The target was a DUF3558 domain-containing protein from Nonomuraea, modelled with the sequence: MRRLAPAILTLALAACGAGPPAVDAGGPTGGPTGAPPGPSPSPAPIGPSMSCGSVPVTITYVPEGLSRGPRFGRIKSLTRPLEVHGLSWRGAGEELRVGVVCGVHSAERFATLVTRSSLVAHHGKPALHWRTRGDVRNFMWLERPGTAVYVAATPGLARELAEIADGVTP

The starting binder was a 118-residue nanobody: EVQLVESGGGLVQPGGSLTLSCAASGSTSGIDIMAWYRQAPGKKRELVAGITNRGGAFYMDSVKGRFTISRDNAKNSVYLQMNSLRAEDTAVYYCAARKKYDWDLHYWGQGTLVTVSS

Co-folded model of the target and the binder:
Amino acid sequence: MRRLAPAILTLALAACGAGPPAVDAGGPTGGPTGAPPGPSPSPAPIGPSMSCGSVPVTITYVPEGLSRGPRFGRIKSLTRPLEVHGLSWRGAGEELRVGVVCGVHSAERFATLVTRSSLVAHHGKPALHWRTRGDVRNFMWLERPGTAVYVAATPGLARELAEIADGVTP
Amino acid sequence: EVQLVESGGGLVQPGGSLTLSCAASGSTSGIDIMAWYRQAPGKKRELVAGITNRGGAFYMDSVKGRFTISRDNAKNSVYLQMNSLRAEDTAVYYCAARKKYDWDLHYWGQGTLVTVSS
């Protein structure tokens, strides 16, 4: 259950099980693994995508059991306000967020963008990870000048974070 | 369980050069970035330069063009060549290393002092 085709999914309504709030509130604790395809046979439907006005990035994997949630346009952890285009998924009290952060044109500006973060790498590109309230795990990398990619996962999804991040492709 | 040992600090005149070295030992498999930070007296520790496991180097603007970070994977070592040193470069320089998704561990060296004195 590792990759889904398009974002379009029906969704069941359930009596809302309390997803986490839509805001960037807590931090997760690391984690891996995750669900399945069924990509459409028509001309490859593009999975959900986002851009900063340049080549988009595409989300190719969302864990099983999540449905689309609200969009988001702000990441509170950033040291300055930047343009953000984000999508969320929720299910069983968990939330996944994936977005792009625009206007970050150098690794230097990127590396100091979150004050209580750890500098790491993602496929040879500089990346940051940090925790926020509720143990939400936040991971962001500078995909190219002008575009950083952001992924956040609540604790029950923390094991999926690596595969989700690897599934956001330029 | 990663140990980082810096060396190469010292006293140098403005405009001079130094090379700092950081050797990593222990459980070094999975380190995906190494970086140099510095801390001047009375200031917070700040990033200077970093290098990823694929060799991508990046620099803070205050040192870009003067400092070069490089690495030798066979020796698990990273180097900082510092040229055109200025008084504001005076600091204790720390080597740092991280493994991807190891959210609880930060590996730091003990630091090496660089003094740029006119």

The site comprised target strands bearing Ser118 to His122, Pro126, His129 to Arg131 and Phe139, a loop at Gly124, and helices around Ala107 and Leu161. The nanobody's CDR1 lay against target Leu119 to Ala121, CDR2 covered the loop, and CDR3 reached across target His129 and Phe139.

Numbering is sequential along each chain rather than by an antibody scheme, and residues belong to the binder unless assigned to the target. Each variant was made from the best design so far, termed the parent. All structures and binding effects were model predictions, and experiments might show otherwise.

## Variant 1: positions 32 and 58

With Asp32 to Tyr and Phe58 to Arg, predicted binding was severely impaired. Asp32 had hydrogen-bonded to the backbone of target Ala121, while Phe58 rested on target Ala107, Leu119 and Pro126. That nonpolar patch may suit arginine poorly, but the variant could not be placed reliably, and either mutation could have been responsible.

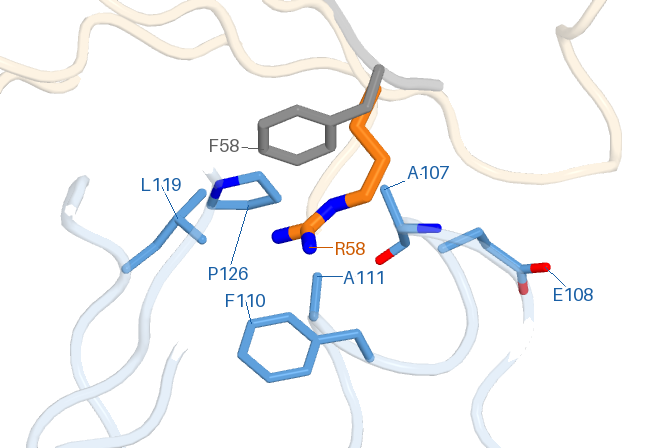
Phe58 to Arg overlaid on the parent's pose near target Ala107, Leu119 and Pro126, with the old side chain gray, the new one orange and target residues blue. These views use one predicted model apiece and draw its polar contacts as dashes; the text follows the consensus of the predictions, so the two can differ.

## Variant 2: positions 100 and 106

The binder with Lys100 to Tyr and His106 to Asp was predicted to underperform the parent by a wide margin. Lys100 had hydrogen-bonded to target His122 and lain against target Phe139, whereas His106 only grazed target Ser118. No dependable complex emerged to show which change mattered.

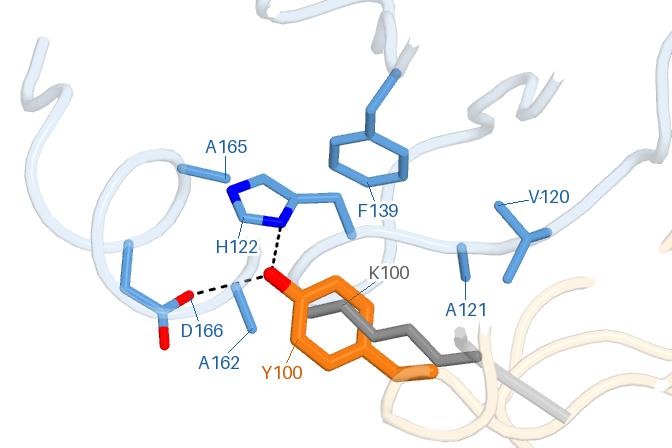
Lys100 to Tyr near target His122, Phe139 and Asp166.

## Variant 3: positions 58 and 101

In computed binding, Phe58 to Trp with Tyr101 to Trp was a step backward. Both larger rings kept their predecessors' partners: target Ala107, Leu119 and Pro126 for position 58, and target Phe139, Leu161 and Ala162 for position 101. Lys100 even gained a backbone hydrogen bond to target His129, so the contacts did not explain the decline.

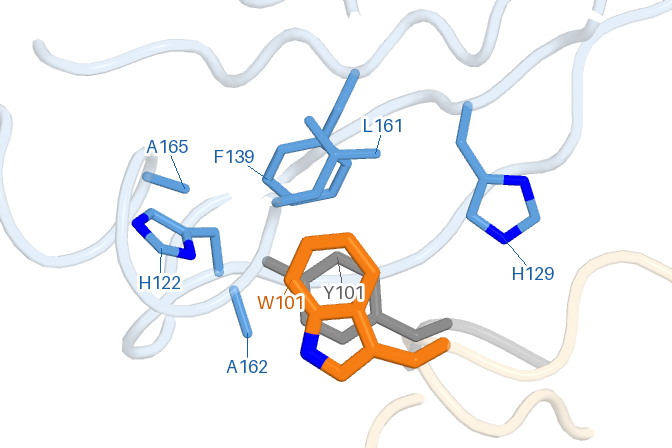
Tyr101 to Trp beside target Phe139, Leu161 and Ala162.

## Variant 4: position 32

The Asp32 to Arg variant looked like a far worse binder in the model. Aspartate had fitted against target Val120 and Ala121, bonding to the latter's backbone, whereas arginine yielded no trustworthy arrangement. Such a close approach may require a short side chain, which would also fit the tyrosine result.

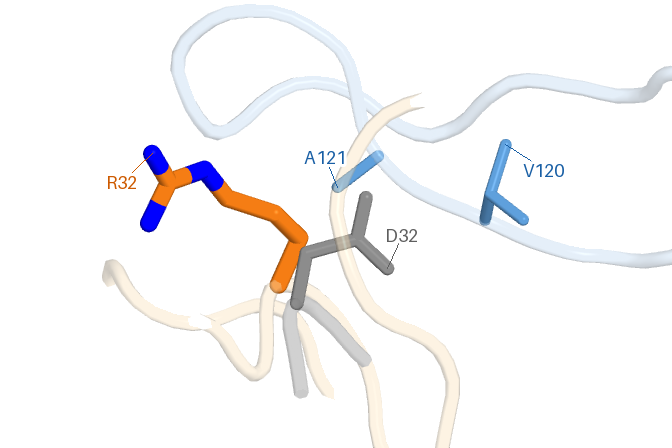
Asp32 to Arg beside target Val120 and Ala121.

## Variant 5: position 100

According to the prediction, the Lys100 to Gly variant bound far worse than the parent. Its position on the target was uncertain. Glycine removed the side chain that had met target His122 and Phe139, probably leaving that surface uncovered and CDR3 more flexible.

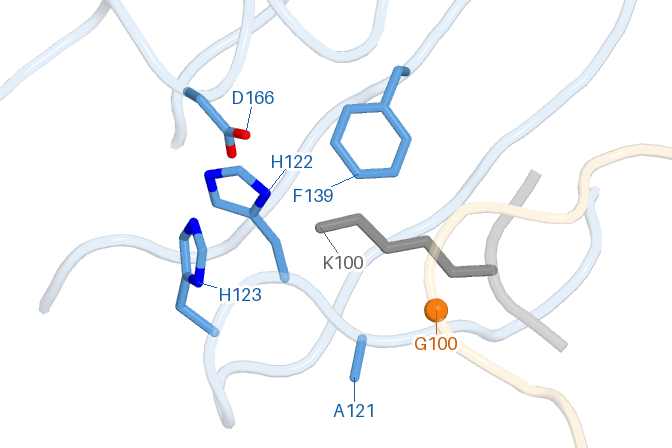
Lys100 to Gly near target His122 and Phe139.

## Variant 6: position 54

With Arg54 to Ser applied, binding was expected to fall sharply. Arginine had lain along target His123 and Gly124, hydrogen-bonding to the histidine's backbone. Serine only brushed target Gly124, while Lys100 gained a salt bridge to target Asp166. Whether the lost loop contacts caused the drop was unclear.

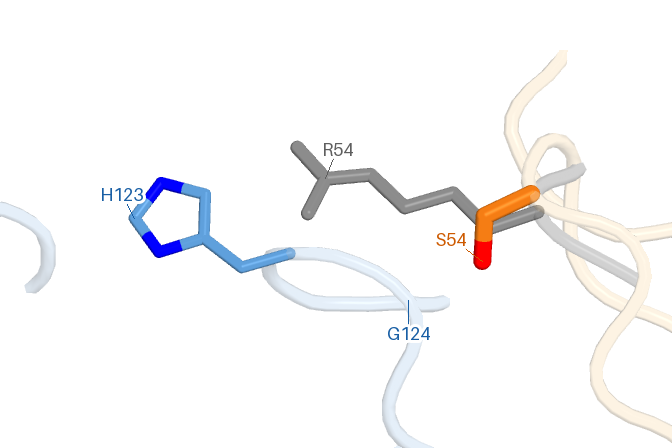
Arg54 to Ser beside target His123 and Gly124.

## Variant 7: positions 56 and 98

Under Gly56 to Ile and Arg98 to Asn, predicted binding improved. Glycine had made no lasting contact, but isoleucine settled against target Lys125 and Pro126. Position 98 exchanged hydrogen bonds to target Ser118 and His129 for one to the backbone of target Leu119. Thr52 also reached target Pro126, and Phe58 reached target Ala111. Added nonpolar burial and a short amide suited to backbone bonding were both plausible contributors. This variant became the parent.

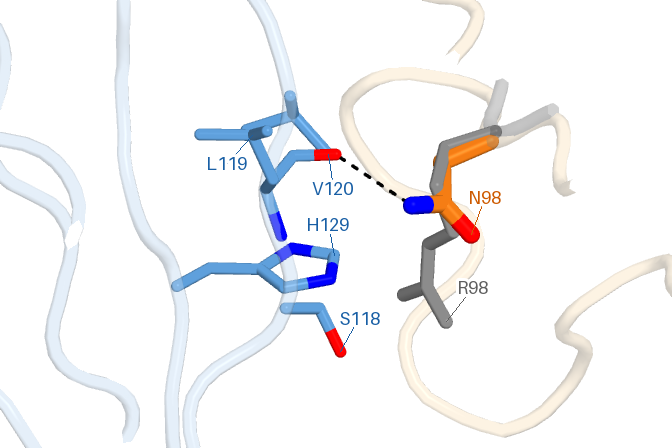
Arg98 to Asn near target Ser118, Leu119, Val120 and His129.

## Variant 8: positions 32 and 100

The binder with Asp32 to Ser and Lys100 to Leu was predicted to outbind the parent. Serine preserved the hydrogen bond to the backbone of target Ala121. Leucine gave up hydrogen bonds to target His122 and His129 but nestled against target Val120 and Phe139. Shedding charge beside these nonpolar residues may have made their burial cheaper, although neither mutation was tested alone. Both were carried forward.

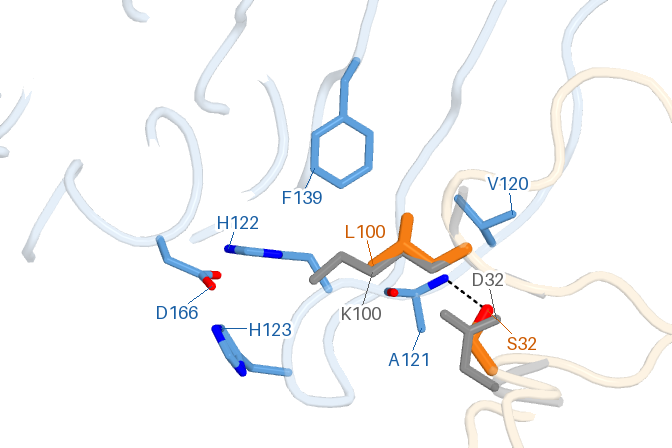
Lys100 to Leu and Asp32 to Ser near target Val120, Ala121, His122 and Phe139.

## Variant 9: positions 33 and 100

In modelled binding, Ile33 to Arg with Leu100 to Asn was a large step backward. Ile33 had covered target Leu119 and Val120, and Leu100 had covered target Val120 and Phe139. No reliable placement was found, but both mutations introduced polar groups that presumably suited this hydrophobic surface poorly.

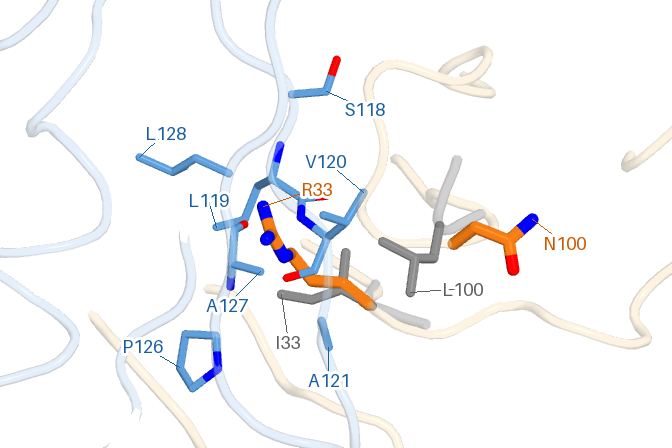
Ile33 to Arg and Leu100 to Asn overlaid on the parent's pose near target Leu119, Val120 and Ala121.

## Variant 10: position 54

The Arg54 to Gly variant looked like a better binder in the prediction. Glycine lost the hydrogen bond to the backbone of target His123 and scarcely met target Gly124, so contacts did not account for the gain. Serine had lost the same interactions and fared badly, albeit in an earlier parent. Glycine's backbone freedom or the intervening mutations may have made the difference. Gly54 was retained.

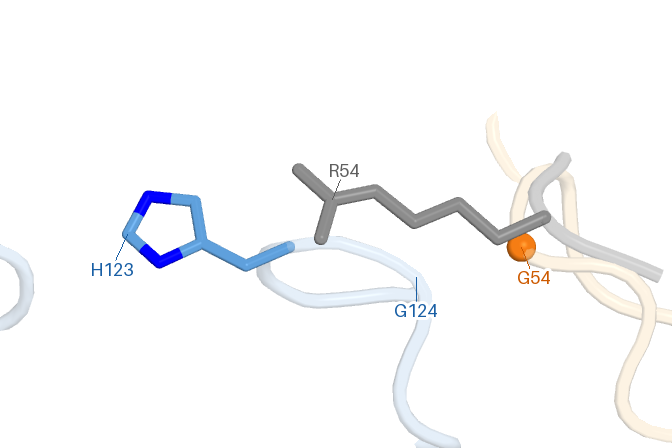
Arg54 to Gly beside target His123 and Gly124.

## Variant 11: positions 56 and 100

According to the model, the variant with Ile56 to Val and Leu100 to Gly bound worse than the parent. Valine still met target Pro126, but glycine could not replace leucine's packing against target Val120 and Phe139. Tyr101 traded its backbone hydrogen bond to target His129 for a bond to target His122, and His106 left target Ser118. These changes pointed toward position 100 without isolating it.

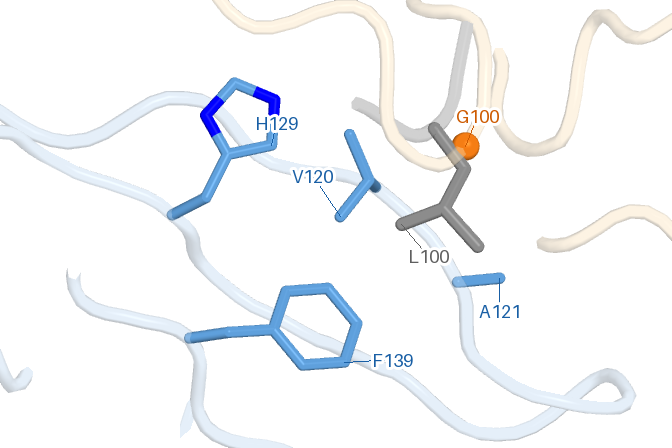
Leu100 to Gly near target Val120, His129 and Phe139.

## Variant 12: positions 102 and 103

With Asp102 to Asn and Trp103 to His applied, computed binding dropped steeply. Position 102 remained peripheral. Trp103 had spanned target His129, Trp130, Arg131, Arg137, Asn138 and Leu161, whereas the smaller histidine merely skimmed target His129. Leu100 also lost its packing, suggesting that the broad indole ring had helped seat CDR3.

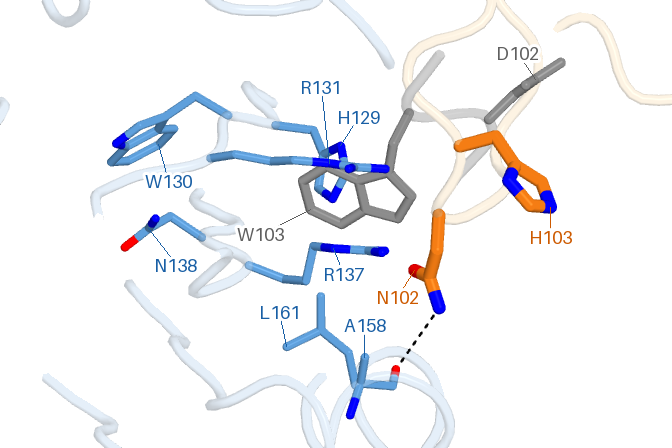
Trp103 to His and Asp102 to Asn near target His129, Trp130, Arg131 and Leu161.

## Variant 13: positions 32 and 58

Under Ser32 to Arg and Phe58 to Val, predicted binding was greatly impaired. Arginine lost the hydrogen bond to target Ala121, while valine kept target Ala111 and Leu119 but exchanged target Ala107 and Glu108 for Pro126. The binder shifted, and despite new contacts elsewhere, Thr52 and Asn98 lost their bonds to the target backbone. Arg32 had already been harmful alone, so valine's share was uncertain.

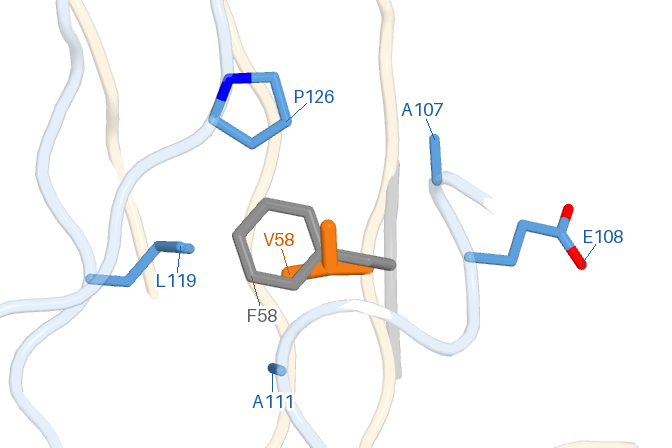
Phe58 to Val near target Ala107, Ala111, Leu119 and Pro126, with the parent overlaid on the variant's pose.

## Variant 14: positions 99 and 100

The binder with Lys99 to Val and Leu100 to Met was predicted to underperform the parent. Position 99 stayed marginal to the interface. Methionine lost target Phe139 and only grazed target Val120, and Tyr101 lost its backbone hydrogen bond to target His129. Leucine's branched shape may therefore have mattered alongside its hydrophobicity, though an effect of Val99 remained possible.

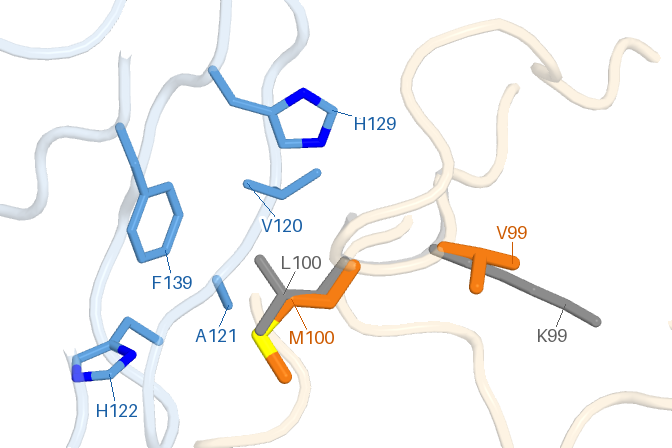
Leu100 to Met and Lys99 to Val near target Val120, His129 and Phe139.

## Variant 15: position 52

In predicted binding, Thr52 to Arg was a major setback. Threonine had sat against target Ala121, Gly124 and Pro126, hydrogen-bonding to the glycine's backbone. The variant gave no credible complex, probably because this snug position could not accommodate a long, charged side chain.

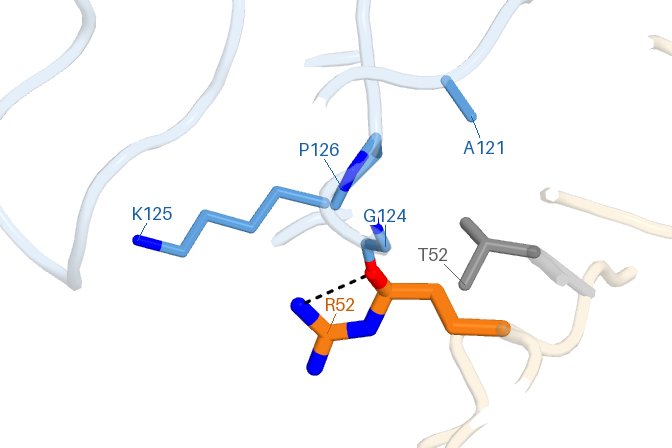
Thr52 to Arg near target Ala121, Gly124 and Pro126.

## Variant 16: positions 54 and 100

The variant with Gly54 to Lys and Leu100 to Trp looked like a much poorer binder in the model. Lysine rested on target Gly124, but tryptophan made only glancing contact with target Ala121, His122 and Phe139. Tyr101 lost its interactions with target His129, Phe139 and Leu161. The bulky ring may have displaced its neighbour, although losing Gly54 could also have contributed.

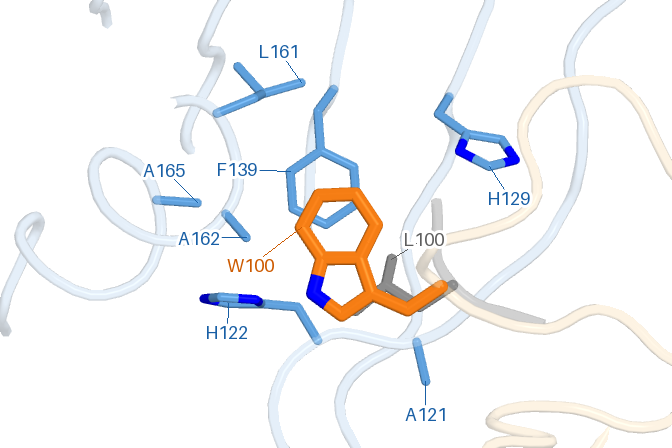
Leu100 to Trp near target His122, His129, Phe139 and Leu161.

## Variant 17: position 101

According to the prediction, the Tyr101 to Met variant bound less well than the parent. Methionine still reached target Phe139, Leu161 and Ala162, but the backbone hydrogen bond to target His129 disappeared, as did Leu100's packing against target Val120. The rigid tyrosine ring may have held this stretch of CDR3 in place better.

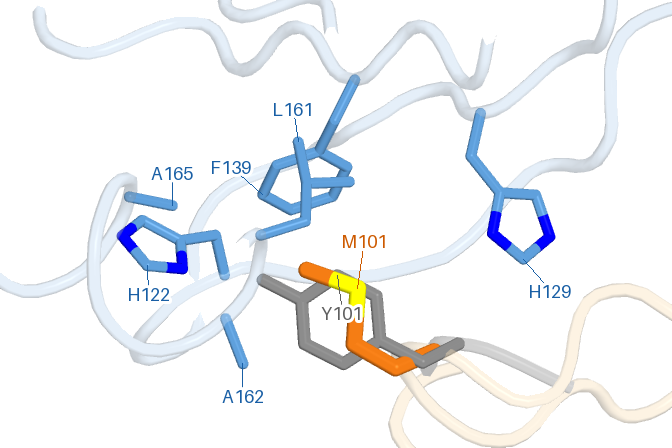
Tyr101 to Met near target His129, Phe139, Leu161 and Ala162.

## The resulting design and the target's preferences

The best design overall was variant 10: EVQLVESGGGLVQPGGSLTLSCAASGSTSGISIMAWYRQAPGKKRELVAGITNGGIAFYMDSVKGRFTISRDNAKNSVYLQMNSLRAEDTAVYYCAANKLYDWDLHYWGQGTLVTVSS

It carried Asp32 to Ser, Arg54 to Gly, Gly56 to Ile, Arg98 to Asn and Lys100 to Leu. Its interface was modelled with confidence, and it was predicted to bind far better than the starting nanobody.

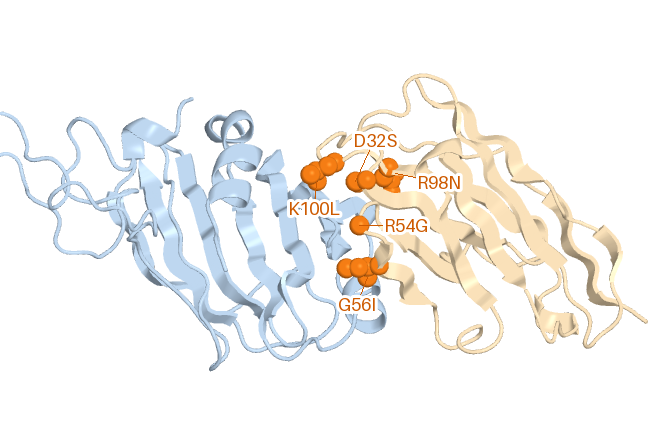
The final complex, with the target pale blue, the binder pale orange and side chains differing from the start shown as orange spheres.

The predictions favored compact polar residues where the target offered its backbone: Ser32 at target Ala121, Thr52 at target Gly124 and Asn98 at target Leu119. Around these they favored hydrophobic cover, with Ile33 over target Leu119 and Val120, Ile56 on target Pro126, Phe58 against target Ala107, Ala111 and Leu119, and Leu100 across target Val120 and Phe139. Glycine was preferred at position 54, despite making little contact.

In CDR3, the predictions favored tyrosine over tryptophan or methionine at position 101, and a broad aromatic ring at position 103. Salt bridges from Lys64 to target Glu108 and from Asp104 to target Arg131 were present but untested. The clearest changes to avoid were arginine at position 32 or 52, serine at 54 and glycine at 100. Paired mutations also argued, less directly, against placing charge on the hydrophobic patches, shrinking Trp103, or replacing Leu100 with a polar, bulkier or more flexible side chain.